User: This site on the HigA-family addiction module antidote protein from Azospirillum thermophilum sets acidic side chains beside greasy ones. How does a nanobody accommodate both?

Target: MIGPNPPVHPGEILREEFLVPLNLTAYAVARDCHVPRTRIERLSRCEGPVTADTALRLGRYFGTGPEFWMNLQSLYDLAMAAQAATDIGAIAPRAA

Starting nanobody: QVQLQESGGGLVQAGGSLRLSCAASGSFSSDGKMGWYRQAPGKLRELVAAIYTQELIFYADSVKGRFTISRDNAKNTVYLQMNSLKAEDTAVYYCNARDKKGGDSYQYWGQGTQVTVSS

Reply: It has to offer polar partners to the target's helical Glu12, Glu16 and Glu17 while covering hydrophobic residues such as Ile13, Phe18 and Phe68. All structures and outcomes here are computed by a model, not measured. Numbering runs sequentially along each chain, without an antibody scheme.

User: The binder's Arg98, in CDR3, forms salt bridges with target Glu12 and Glu16. What does Arg98→Ser do?

Reply: The candidate ranks about level with the start, which remains the working design. Serine only grazes Glu16, so those bridges seem dispensable in this setting.

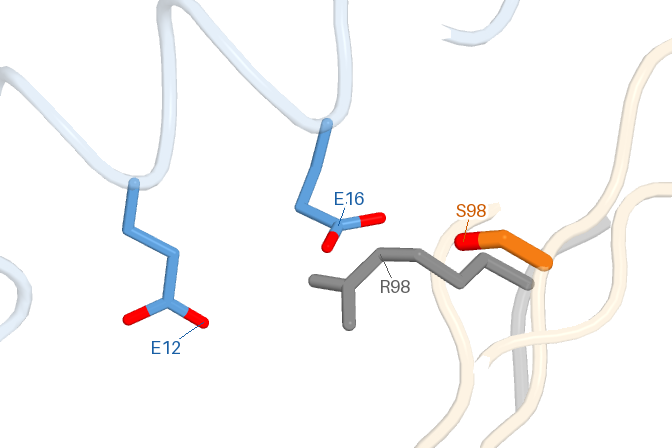
Arg98→Ser near Glu12 and Glu16, with the old side chain gray, the new one orange and target residues blue. Here and below, any dashes link polar atoms that lie close in one sampled model; a bond that most other predictions lack is treated as absent in the text.

User: In CDR2, Tyr52 touches target Ile13 and hydrogen-bonds to Glu17, while Leu56 meets Val8. CDR3's Ser105 brushes Glu16. What about Tyr52→Ile, Leu56→Pro and Ser105→Asp together?

Reply: That ranks far worse, and the model cannot place the binder reliably. Proline might distort the loop, or aspartate repel Glu16, but neither is tested alone.

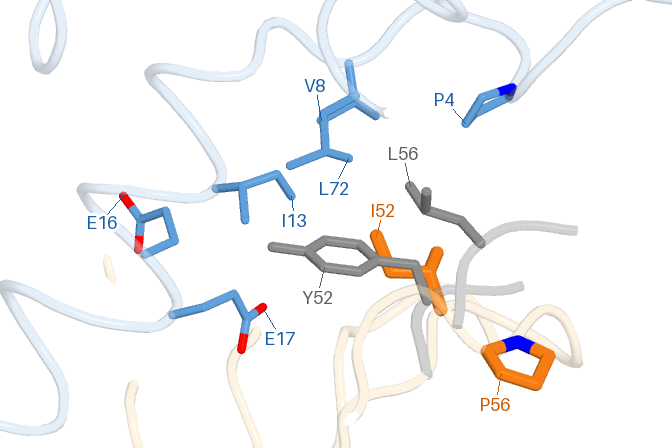
Tyr52→Ile and Leu56→Pro, overlaid on the earlier pose near target Val8, Ile13 and Glu17.

User: And Tyr52→Leu with Asp104→Glu, at a CDR3 position lacking steady contact?

Reply: The ranking is essentially unchanged. Leucine touches target Ile13, Glu17 and Phe68, while Glu104 stays unengaged. The pose shifts and binder Lys33 loses its bridge to Glu17, perhaps offsetting the added nonpolar contact.

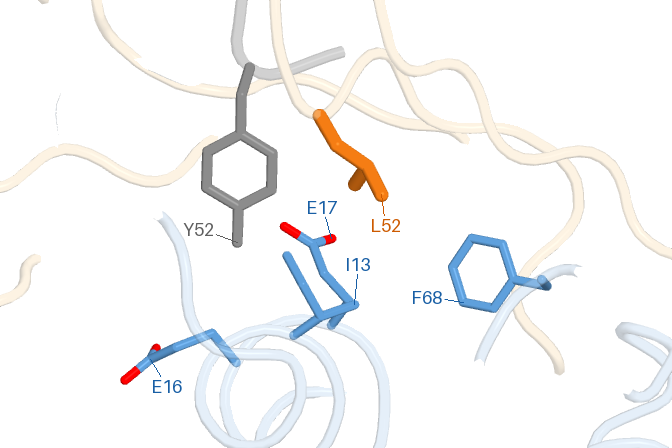
Tyr52→Leu beside target Ile13, Glu17 and Phe68.

User: CDR2's Phe58 rests against target Ile13 and Phe68. Suppose Phe58→Tyr accompanies Tyr52→His?

Reply: The calculation has no clear preference. Histidine hydrogen-bonds to target Glu12 and Glu17, and tyrosine adds Leu72, but the binder's Lys33 bridge goes again. Gains and losses may cancel.

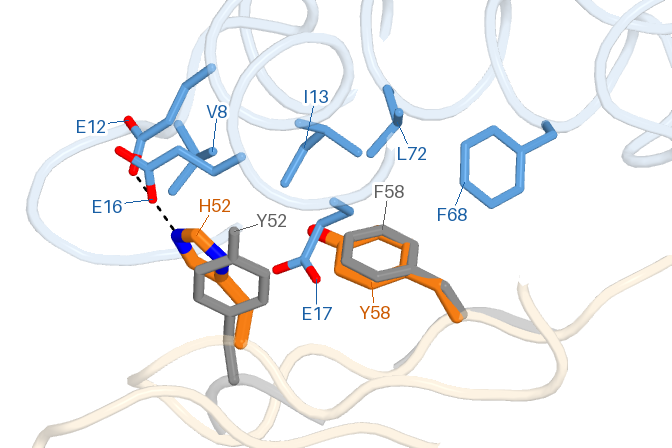
Tyr52→His and Phe58→Tyr among target Glu12, Ile13, Glu17, Phe68 and Leu72.

User: What about Tyr52→Phe, removing the hydroxyl near Glu17, with Ser105→Asn beside Glu16?

Reply: This is a better predicted binder and becomes the working design. Phenylalanine keeps target Ile13 and Glu17 and adds Phe68, while asparagine hydrogen-bonds to Glu16. Either the nonpolar ring or the longer polar side chain could be responsible.

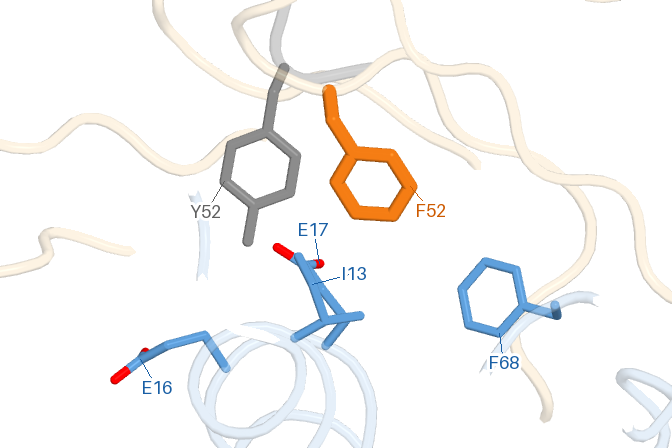
Tyr52→Phe near target Ile13, Glu17 and Phe68.

User: Thr53 in CDR2 only skims target Val8. How does Thr53→Ile fare?

Reply: It scores below the working design. Isoleucine settles against target Pro4 and Val8, so the contacts don't explain the drop.

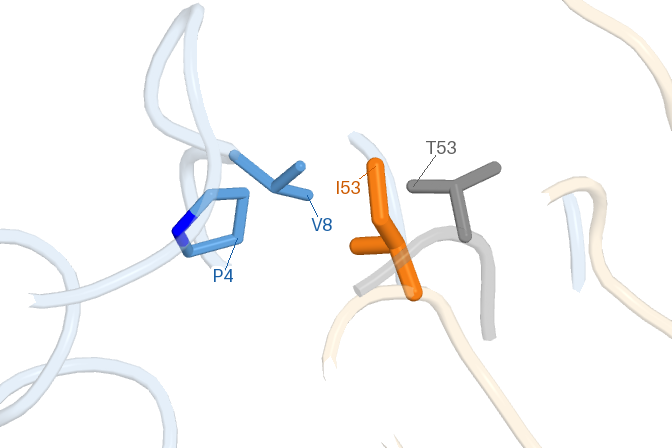
Thr53→Ile beside target Pro4 and Val8.

User: The binder's Phe58 now lies against target Thr64 and Phe68. What does Phe58→Ala do?

Reply: It ranks worse. Alanine retains only Phe68, and binder Phe52 loses its own contact with that residue. The ring probably supports a small aromatic cluster.

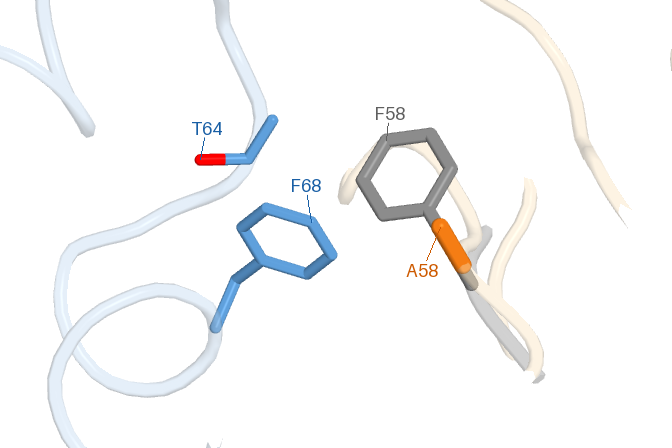
Phe58→Ala near target Thr64 and Phe68.

User: Arg98 now bridges target Glu12 and Glu17, and Asn105 bonds to Glu16. What if Arg98→Tyr and Asn105→Ser join Thr53→Ile?

Reply: The calculation strongly disfavors that. Tyrosine hydrogen-bonds to Glu12 without forming salt bridges, serine hardly reaches Glu16, and isoleucine grazes Pro4 and Asn5. Binder Asp61 also loses its backbone bond to target Gly63. Thinner polar contact may contribute, though the substitutions cannot be separated.

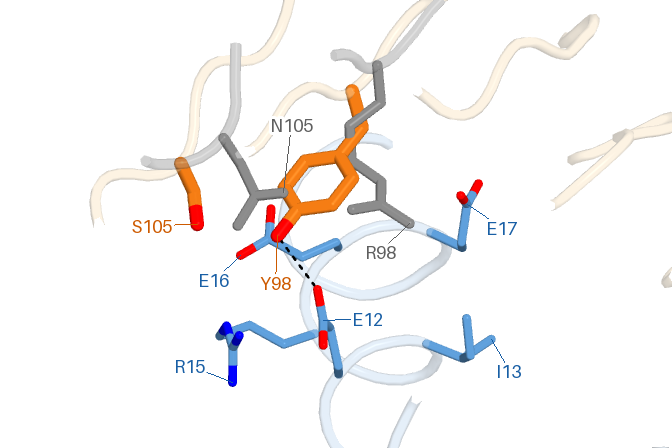
Arg98→Tyr and Asn105→Ser near target Glu12, Glu16 and Glu17.

User: And Arg98→Leu alone, at those same glutamates?

Reply: It is a poorer predicted binder. Leucine touches Glu16 but makes no bridges, and binder Gln107 loses its bond to Glu16's backbone. Since serine was tolerated earlier, either arginine matters more in this design or a greasy replacement suits the acids badly.

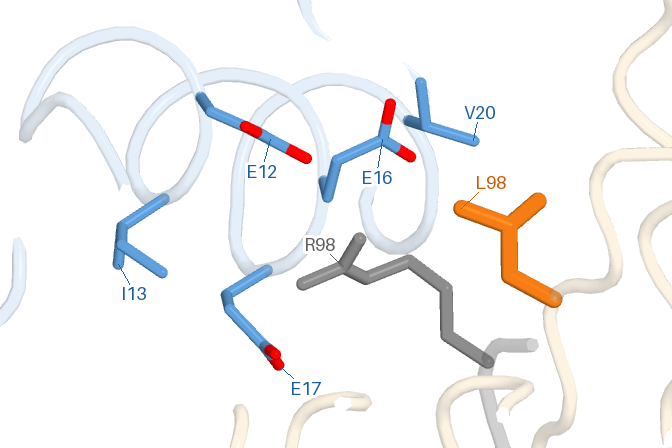
Arg98→Leu near target Glu12, Glu16 and Glu17.

User: Leu56 now contacts target Leu72 and Leu75. How about Leu56→Asn with Phe58→Tyr, over Thr64 and Phe68?

Reply: The pair scores far below the working design. Asparagine scarcely reaches Leu72, tyrosine adds target Phe18, and the pose shifts, with binder Asn105 losing its Glu16 bond. Tyrosine was tolerated in another combination, so the lost leucine contact is a plausible but unproven cause.

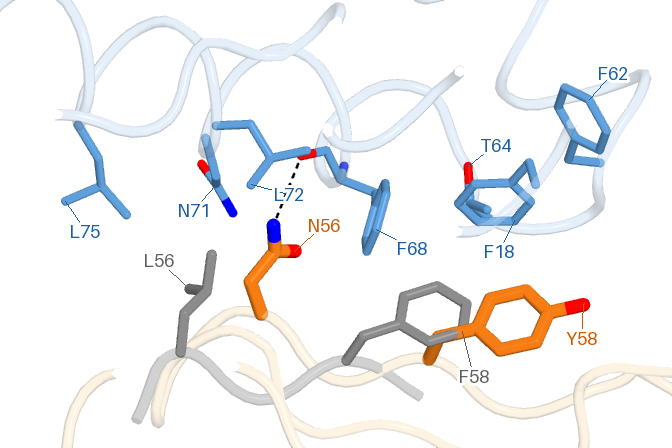
Leu56→Asn and Phe58→Tyr near target Phe18, Phe68, Leu72 and Leu75.

User: CDR2's Gln54 brushes target Gly3, and CDR3's Asn96 brushes Glu17. What comes of Gln54→Tyr with Asn96→Lys?

Reply: It ranks about the same and is not kept. Tyrosine spreads across target Gly3, Pro4, Val8, Leu75 and Tyr76, and lysine bridges Glu17. However, binder Lys33 loses that glutamate and Asp61 loses its Gly63 bond, suggesting a trade of old contacts for new.

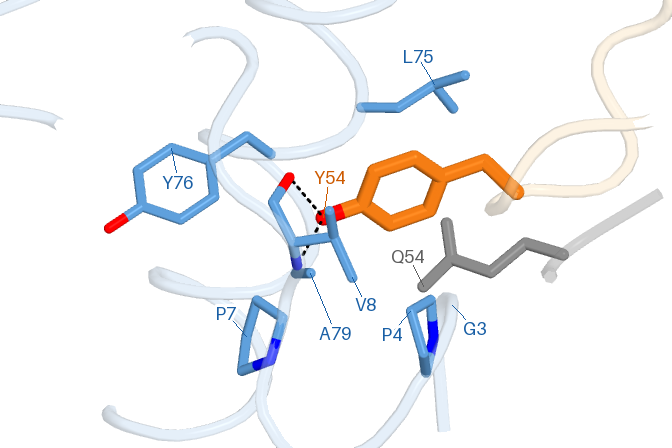
Gln54→Tyr near target Pro4, Val8, Leu75 and Tyr76, with the old binder overlaid on the new pose.

User: Asn105 hydrogen-bonds to target Glu16. What happens with Asn105→Lys?

Reply: It is disfavored. Lysine still touches Glu16 but loses the bond and approaches target Arg15. Repulsion is a likely reason, as this acidic patch has a positive neighbor.

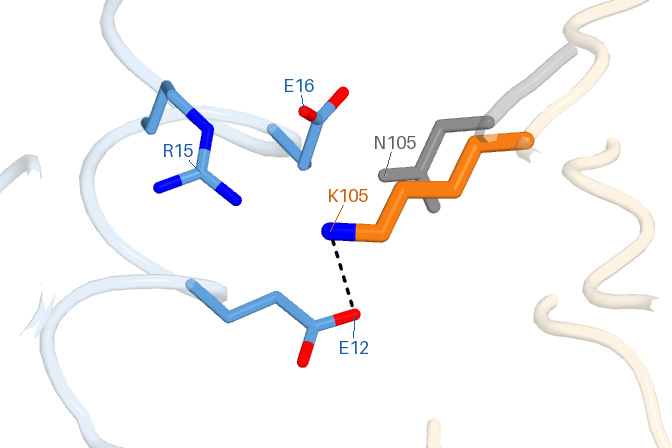
Asn105→Lys beside target Arg15 and Glu16.

User: What about Thr53→Gln, by target Val8, with Phe58→His, by Thr64 and Phe68?

Reply: That is a much poorer predicted binder. Glutamine meets Pro4, and histidine keeps both of phenylalanine's partners. Contacts alone don't account for it, though a polar ring may suit this surface poorly.

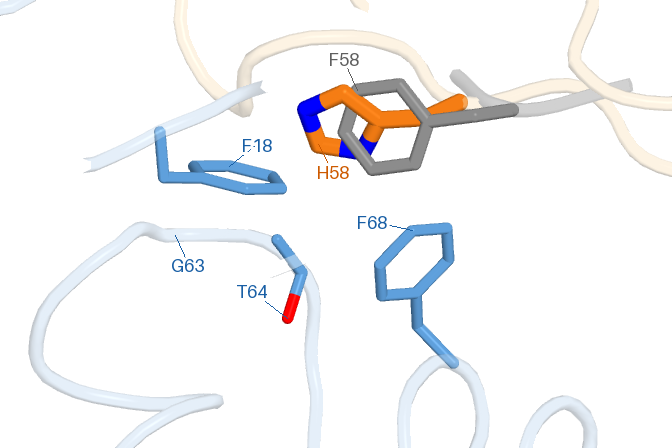
Phe58→His near target Thr64 and Phe68.

User: Suppose Phe58→Trp enlarges that ring while Asn105→Thr alters the partner of target Glu16?

Reply: The candidate ranks far worse. Tryptophan touches target Phe18, Thr64 and Phe68, while threonine loses the Glu16 bond. Either bulk or the missing bond could be costly.

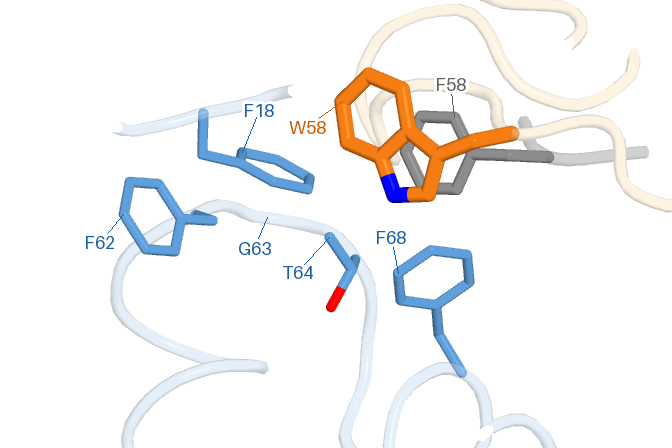
Phe58→Trp among target Phe18, Thr64 and Phe68.

User: CDR3's Gln107 hydrogen-bonds to target Glu16's side chain and backbone. What if Gln107→Met comes with Leu56→Met and Phe58→Ile, over Leu72 and Phe68?

Reply: It scores below the working design. Met107 exchanges those bonds for contact with target Val20 and Pro21, Met56 reaches Pro4, Ile13 and Leu72, and Ile58 keeps only Phe68. The new nonpolar contacts apparently fail to repay the losses.

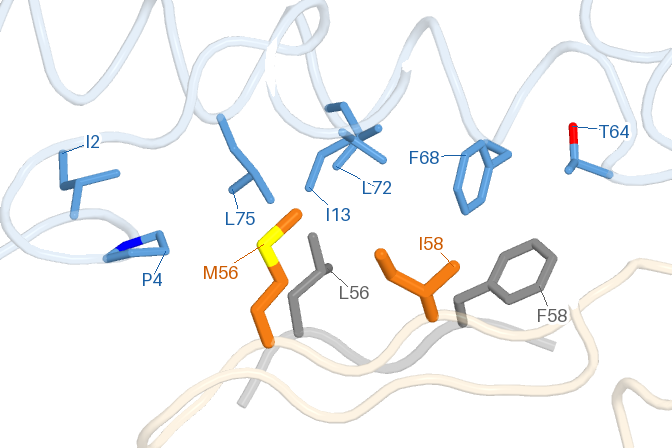
Leu56→Met and Phe58→Ile near target Pro4, Ile13, Phe68 and Leu72.

User: And Phe58→Trp by itself, at target Thr64 and Phe68?

Reply: It is strongly disfavored. Tryptophan retains only Phe68, suggesting that the larger ring fits badly. This substitution could alone explain the earlier drop alongside threonine.

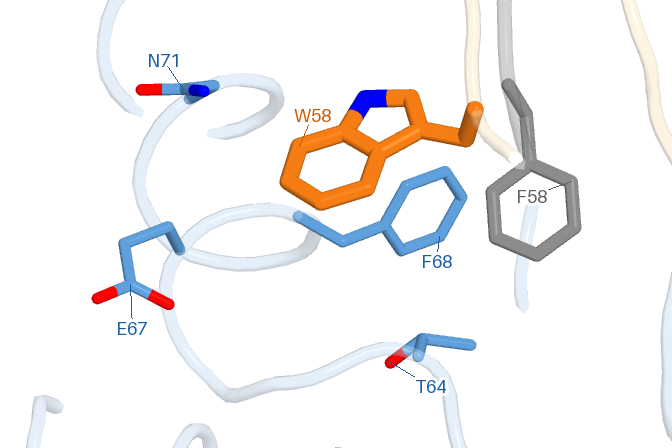
Phe58→Trp near target Thr64 and Phe68.

User: How does Gln107→His fare in place of glutamine's bonds to target Glu16?

Reply: It ranks better and is carried forward. Histidine keeps a hydrogen bond to Glu16 and lies against both Glu16 and Val20. Its ring probably serves polar and nonpolar neighbors at once, which methionine cannot.

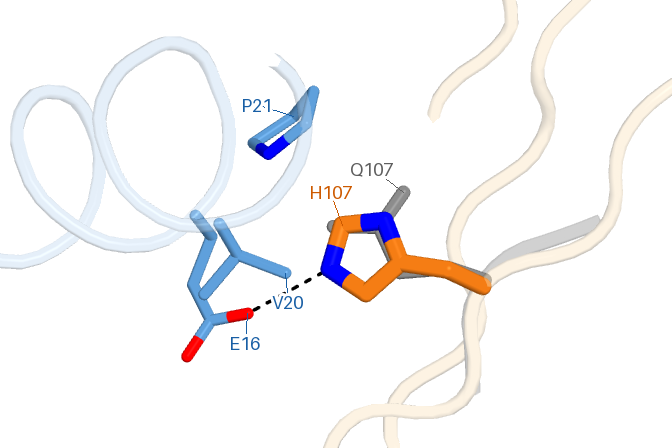
Gln107→His beside target Glu16, Val20 and Pro21.

User: CDR1's Asp31 and CDR2's Thr53 have no steady contacts in this design, and Glu55 grazes target Met1 and Gly3. What about Asp31→Asn, Thr53→Ile and Glu55→Gly?

Reply: The calculation favors the combination, and all three enter the working design. None steadily touches the target, though binder Phe52 regains a Phe68 contact missing from the previous design. Removing two negative charges may suit the acidic site, or glycine may relax the loop. Isoleucine was disfavored alone earlier, so its contribution is uncertain.

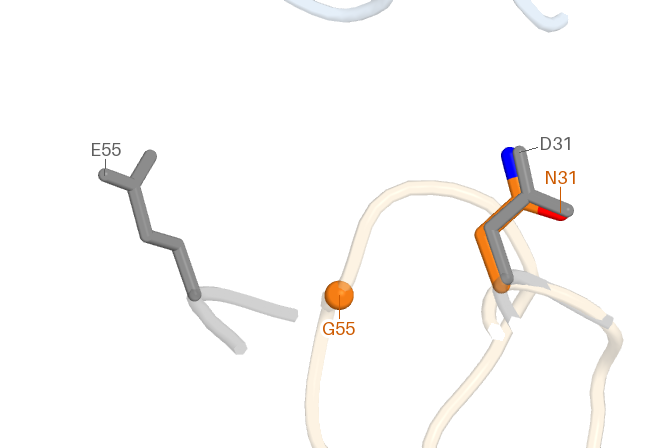
Glu55→Gly and Asp31→Asn, with the old binder overlaid on the new pose and no target residue close enough to draw.

User: Phe28 in CDR1 also lacks steady target contact. What does Phe28→Ile do?

Reply: It scores far below the working design. Isoleucine makes no steady contact either, and binder Asp61 loses its bond to target Gly65's backbone. The phenylalanine may support the nanobody's loop structure, but the contacts leave so large a drop unexplained.

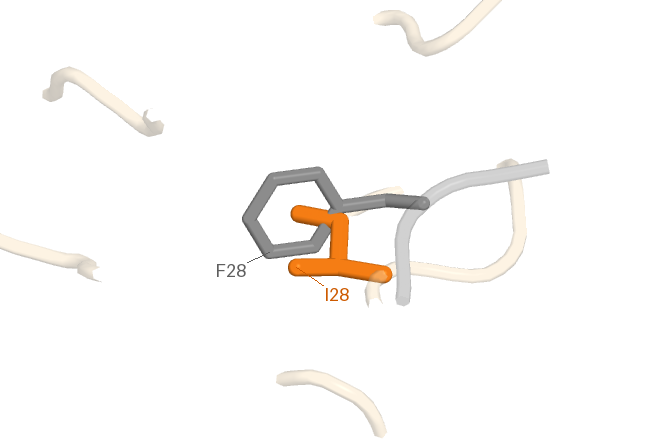
Phe28→Ile, with no target residue close enough to draw.

User: Which design ranks best overall, and what does this target want?

Reply: The best carries Asp31→Asn, Tyr52→Phe, Thr53→Ile, Glu55→Gly, Ser105→Asn and Gln107→His. It ranks far above the start, with a confidently modelled interface.

Final nanobody: QVQLQESGGGLVQAGGSLRLSCAASGSFSSNGKMGWYRQAPGKLRELVAAIFIQGLIFYADSVKGRFTISRDNAKNTVYLQMNSLKAEDTAVYYCNARDKKGGDNYHYWGQGTQVTVSS

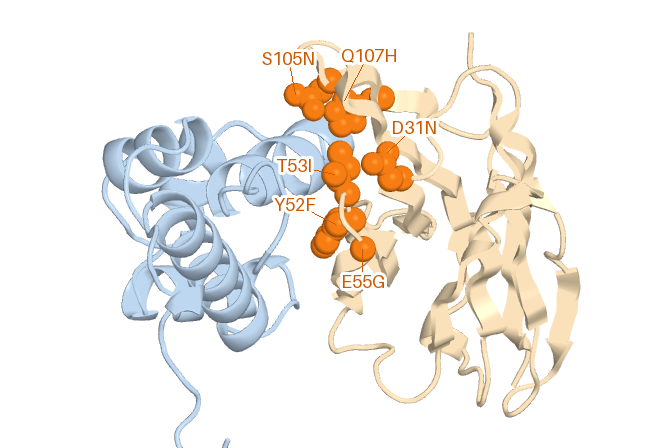
The final complex, with the target pale blue, the binder pale orange and side chains that differ from the start as orange spheres.

The predictions favor nonpolar side chains of the right size in CDR2: Phe52 and Phe58 around target Phe68, and Leu56 against Leu72. Along the glutamates, they favor neutral hydrogen-bonding partners for Glu16, namely Asn105 and His107, the latter also covering Val20. Binder Lys33, Arg98 and Lys100 supply salt bridges to Glu12 or Glu17.

The framework contacts persist, though they are never tested by substitution. Binder Tyr37, Arg45, Leu47 and Trp109 cover target Phe18, Pro21 and Leu22, while Asp61 bonds to the backbone at Gly63 and Gly65.

The predictions argue against alanine or tryptophan at binder position 58, leucine at 98, lysine at 105 near target Arg15, and isoleucine in place of Phe28. They favor keeping the aromatic cluster and the Glu16 hydrogen bonds together over simply adding contacts.